The binder, a nanobody, covers a patch of its target made of the N-terminal tail, the helix that follows it and a neighbouring strand. The target is a protein from Cyanophyceae annotated as aspartate aminotransferase or aromatic-amino-acid aminotransferase. The structures, and each verdict on whether a swap strengthens, weakens or maintains binding, are computed rather than measured.

Target sequence: MNLPSVMAQNVEDEKSIELLIEQYNQARVEKDVNLLEKILSTDVDQLVSSGEWRRGIETAIQGMLRSSNRNPGQRTITFEKIRFVQANVAIVDTKYEIKLENNTARNLWSTFIVVQQEGEWKIAAIRNMSPTRQQ

Starting nanobody: QVQLVESGGGMVQPGGSLRLSCAASGFTFSDYWFSWVRRAPGKGPEWVSTIGTYGSMISYADSVKGRFTISRDNAKNTLYLQMNSLKPEDTALYYCATVDLDKFNGFSHWGQGTQVTVSS

Numbering runs sequentially along each chain and follows no antibody scheme. Each variant is built on the current lead and compared with it, beginning with the starting nanobody.

Tyr54Phe, in CDR2, comes out behind in the prediction. The tyrosine lies between helix and strand, against the target's Glu14, Phe79, Lys81 and Ile82, and hydrogen-bonds to Glu18. Phenylalanine keeps the ring but lacks the hydroxyl, so that bond may matter in this background, though the variant cannot be placed reliably.

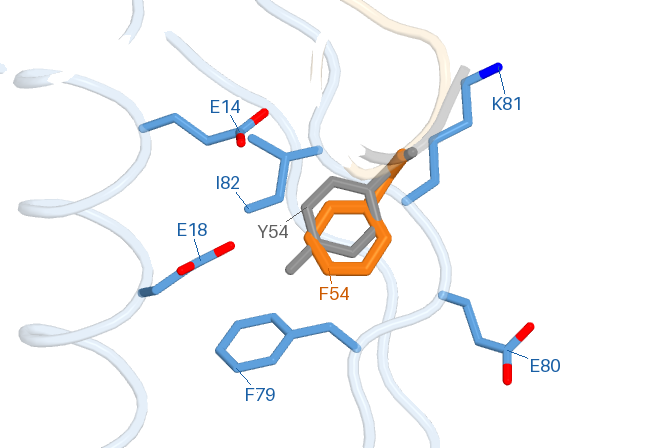
Tyr54Phe, with the old side chain in gray, the new one in orange, and target residues including Glu14, Glu18 and Phe79 in blue. Only one of the repeated predictions is pictured each time, with dashes for its possible hydrogen bonds; only those that persist from model to model count as bonds in the text.

Thr53Arg, next door in CDR2, is expected to reduce affinity. The threonine hydrogen-bonds to the target's Glu14. Arginine would seem to suit an acidic neighbour, but no dependable binding mode emerges, and the contacts leave the result unexplained.

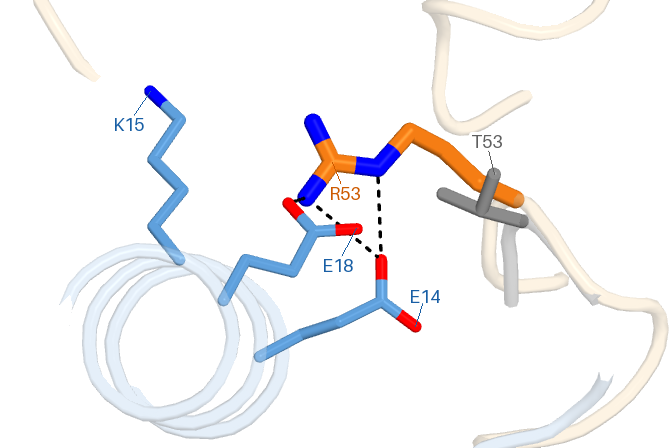
Thr53Arg beside the target's Glu14, Lys15 and Glu18.

Gly106Ile, in CDR3, ranks worse. The glycine only grazes the target's Leu3. A branched side chain could crowd the tail or restrict the loop's backbone, although the variant's structure is too uncertain to show either.

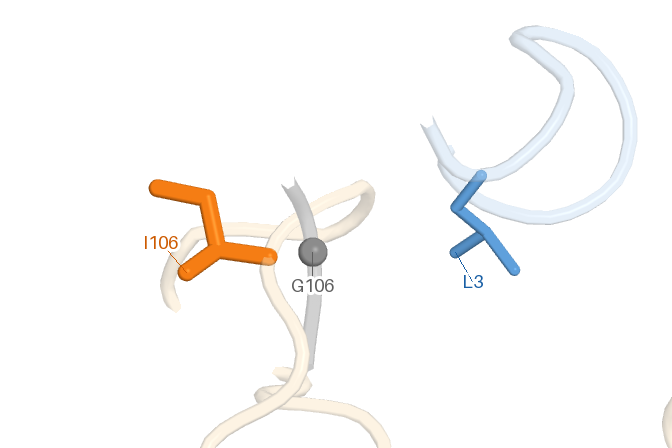
Gly106Ile laid onto the current lead's pose, near the target's Leu3.

With Thr50Leu in CDR2, the nanobody is less likely to bind, by the model. The threonine rests against the target's Met7. Leucine is a natural partner for methionine, but it may be too large for this space; the prediction settles on no clear arrangement.

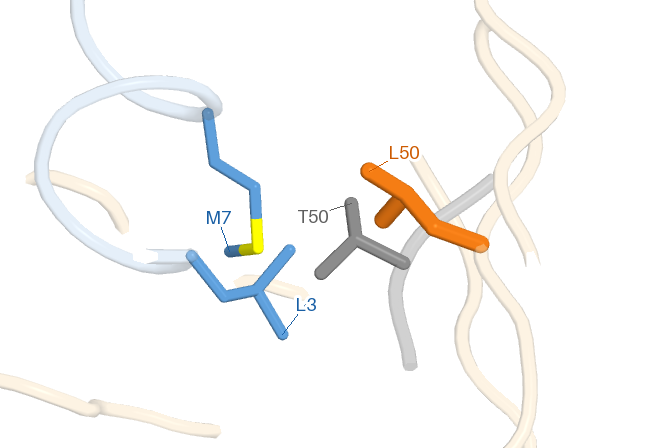
Thr50Leu with the target's Leu3 and Met7.

Tyr54Phe/Val99Gln is expected to hurt. Besides removing the hydroxyl that bonds to the target's Glu18, it puts a polar amide in CDR3 where valine meets the target's hydrophobic Leu3. The new contacts are uncertain, and since Tyr54Phe already falls behind alone, the glutamine's share is unknown.

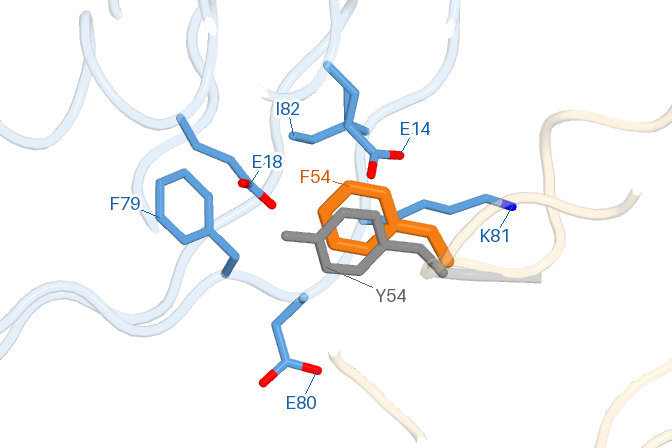
The Tyr54Phe swap laid onto the current lead's pose, among the target's Glu14, Glu18 and Phe79 to Ile82.

Ser35Arg/Phe107Val comes out behind in the prediction. Ser35 in CDR1 just brushes the target's Leu3, while Phe107 in CDR3 covers both Met1 and Leu3. The variant has no trustworthy placement. A bulky charge beside this greasy tail, a smaller side chain covering it, or both could be responsible.

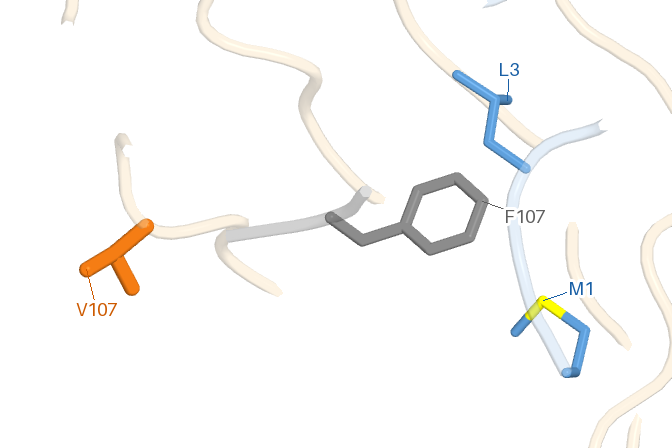
Phe107Val overlaid on the current lead's pose, with the target's Met1 and Leu3.

Met57Thr, in CDR2, is expected to enhance affinity and becomes the current lead. Methionine touches the target's Asn10 and Phe84. Threonine keeps only Asn10, but the neighbouring binder residue Ser56 now leans on the target's Lys81. The shorter side chain may let the loop sit better along the strand.

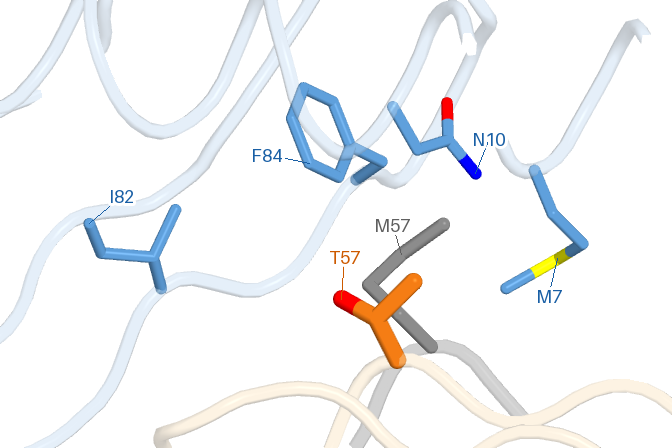
Met57Thr amid the target's Met7, Asn10, Ile82 and Phe84.

Tyr54Asn ranks far worse than this new lead. The tyrosine lies against the target's Glu14, Glu18, Phe79, Lys81 and Ile82, still hydrogen-bonding to Glu18. Asparagine can form hydrogen bonds but has no broad, flat face. Losing the ring is the likely cost, though no reliable complex confirms it.

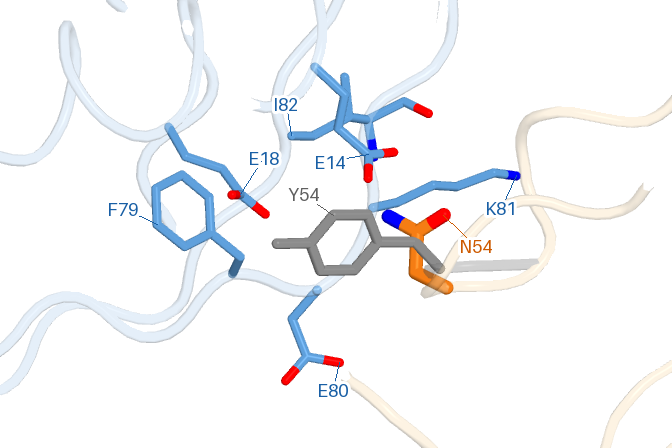
Tyr54Asn superposed on the current lead's pose, with the target's Glu14, Glu18 and Phe79 to Ile82.

Thr53Glu is expected to hurt badly. It replaces a hydrogen-bond partner of the target's Glu14 with a negative charge, with Glu18 also close by. The model cannot place the variant with confidence, and repulsion among the carboxylates is a plausible reason.

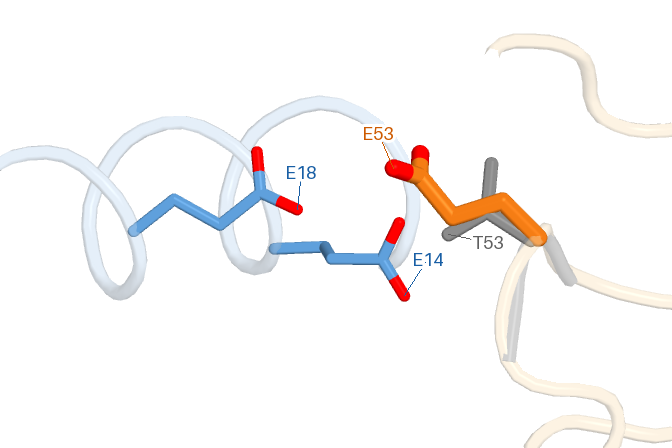
Thr53Glu laid onto the current lead's pose, beside the target's Glu14 and Glu18.

The CDR3 pair Leu101Tyr/Phe104Ala comes out far behind in the prediction. Leu101 sits on the target's helix at Ala8, Val11 and Glu12, whereas Phe104 hardly reaches the target's Asn2. Tyrosine may be too bulky for the helix face, or Phe104 may support the loop's shape. The new geometry is unresolved, and the two effects cannot be separated.

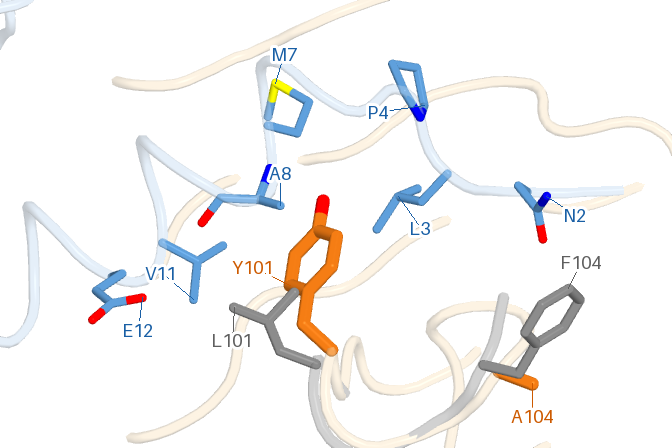
Leu101Tyr/Phe104Ala with target residues including Asn2, Ala8, Val11 and Glu12.

Thr53Arg, now made alongside Thr57, ranks better and is carried forward. Where threonine offers a hydrogen bond to the target's Glu14, arginine lies along Glu14 and forms salt bridges with both it and Glu18. Its long, positive side chain suits two acids a helical turn apart. The same swap falls behind with Met57 present, so its predicted benefit depends on position 57, perhaps through how the loop is seated.

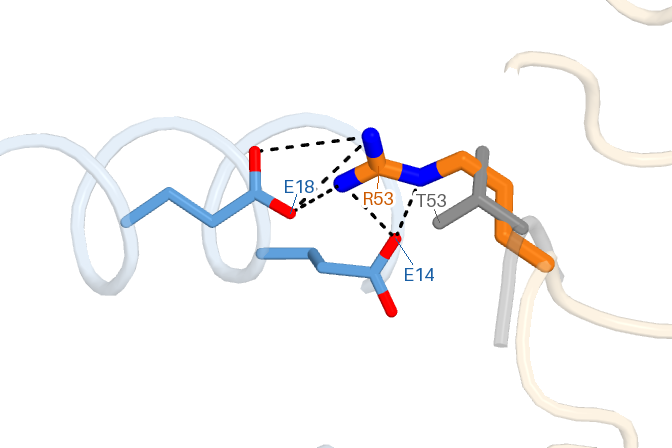
Thr53Arg with the target's Glu14 and Glu18.

Ser56Tyr, in CDR2, makes the nanobody far less likely to bind, by the model. The serine fits against the target's Lys81 and Arg83 and hydrogen-bonds to the backbone of Ile82. So close an approach to the strand probably leaves no room for a ring, although the tyrosine's position is uncertain.

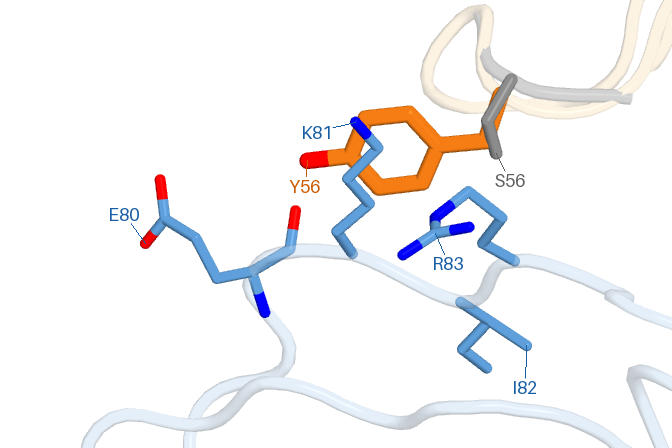
Ser56Tyr overlaid on the current lead's pose, along the target's Glu80 to Arg83.

Leu101Val/Asn105Gly ranks about level with the current lead and is not kept. Valine gives up leucine's seat on the target's Ala8, Val11 and Glu12, and only skims Glu12 and Lys15. Glycine preserves the hydrogen bond to the target's Leu3, which runs between backbones and needs no side chain. New contacts may compensate: the binder's Thr50, Val99 and Phe104 reach the target's Leu3, Val11 and Ala8, respectively.

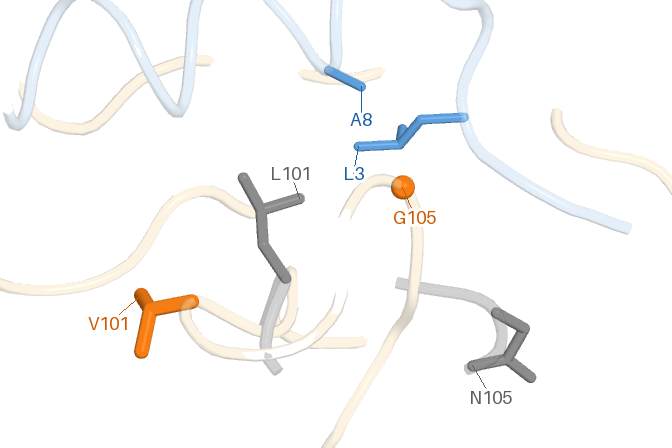
Leu101Val/Asn105Gly near the target's Leu3 and Ala8, with the old binder laid onto the new pose.

Arg53Ala is expected to reduce affinity sharply. Alanine can neither form arginine's salt bridges with the target's Glu14 and Glu18 nor supply threonine's earlier hydrogen bond. No convincing complex is predicted, which fits the idea that these acids need a complementary partner.

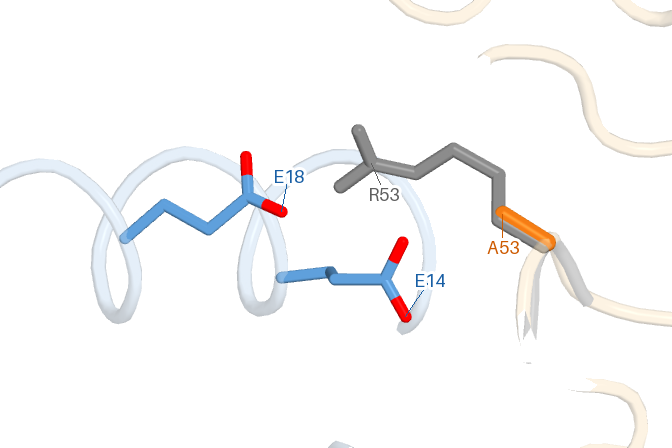
Arg53Ala superposed on the current lead's pose, next to the target's Glu14 and Glu18.

Tyr54Phe/Leu101Val comes out ahead in the prediction, and both swaps join the current lead. Phenylalanine loses the hydrogen bond to the target's Glu18 but keeps the ring's contacts with Glu14 and Phe79 through Ile82. Valine this time retains leucine's contacts with the target's Ala8, Val11 and Glu12. With the binder's Arg53 now engaging Glu18, the hydroxyl may be dispensable in a way it is not at the start. Neither swap is tested alone in this background, so the credit belongs to the pair.

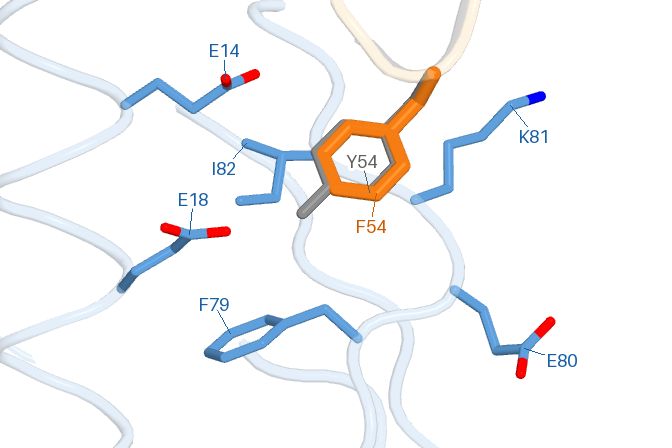
The Tyr54Phe swap among the target's Glu14, Glu18 and Phe79 to Ile82.

Val99Ile/Val101Met, in CDR3, ranks worse and is set aside. Isoleucine keeps the contact with the target's Leu3 and adds Val11. Methionine stays on Val11 and gains a backbone hydrogen bond to the target's Lys15, but leaves Ala8 and Glu12. The binder's Phe104 also comes to rest on the target's Val11, Glu12 and Lys15. The larger side chains seem to rearrange the loop, though the contacts do not explain why the result is less favorable.

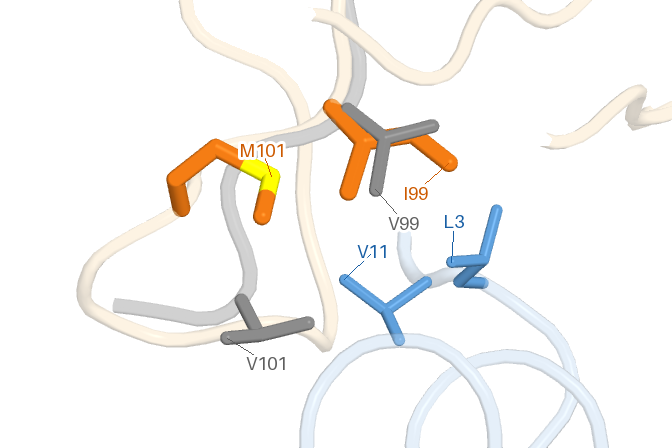
Val99Ile/Val101Met near the target's Leu3 and Val11, with the old binder laid onto the new pose.

The best design overall carries Thr53Arg/Tyr54Phe/Met57Thr/Leu101Val. It ranks far better than the start, and its interface is predicted with moderate confidence.

Final nanobody: QVQLVESGGGMVQPGGSLRLSCAASGFTFSDYWFSWVRRAPGKGPEWVSTIGRFGSTISYADSVKGRFTISRDNAKNTLYLQMNSLKPEDTALYYCATVDVDKFNGFSHWGQGTQVTVSS

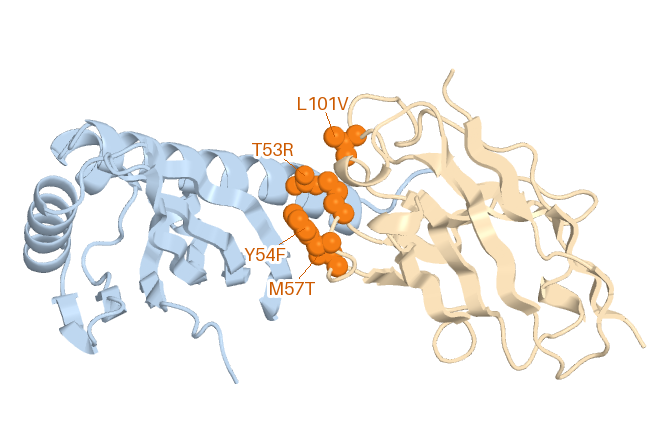
The whole final complex, with the target in pale blue, the binder in pale orange and the side chains that differ from the start as orange spheres.

Against this target, the predictions favor a CDR2 that spans helix and strand. That means arginine at 53 for the target's Glu14 and Glu18, together with threonine rather than methionine at 57. Position 54 does best with an aromatic ring against Glu14 and the strand: tyrosine in the starting context, or phenylalanine in company with Arg53, Thr57 and Val101. At 56, a small serine reaches the backbone of the target's Ile82.

Elsewhere they favor hydrophobic cover. Compact aliphatic side chains suit 99 and 101, facing the target's Leu3 and helix, respectively. The binder's Phe107, helped by framework residues Val37, Pro45, Trp47 and Trp110, surrounds the target's Met1, and the backbone at 105 holds its Leu3. The binder's Trp33 lies on the helix and hydrogen-bonds to Glu14, though it and those framework residues are untested.

The predictions argue against an acid or alanine at 53, losing the ring at 54, and added bulk at 50, 56 or 106. On the weaker evidence of paired swaps, they also disfavor larger residues at 101 and charged, polar or undersized replacements around the target's Met1 and Leu3.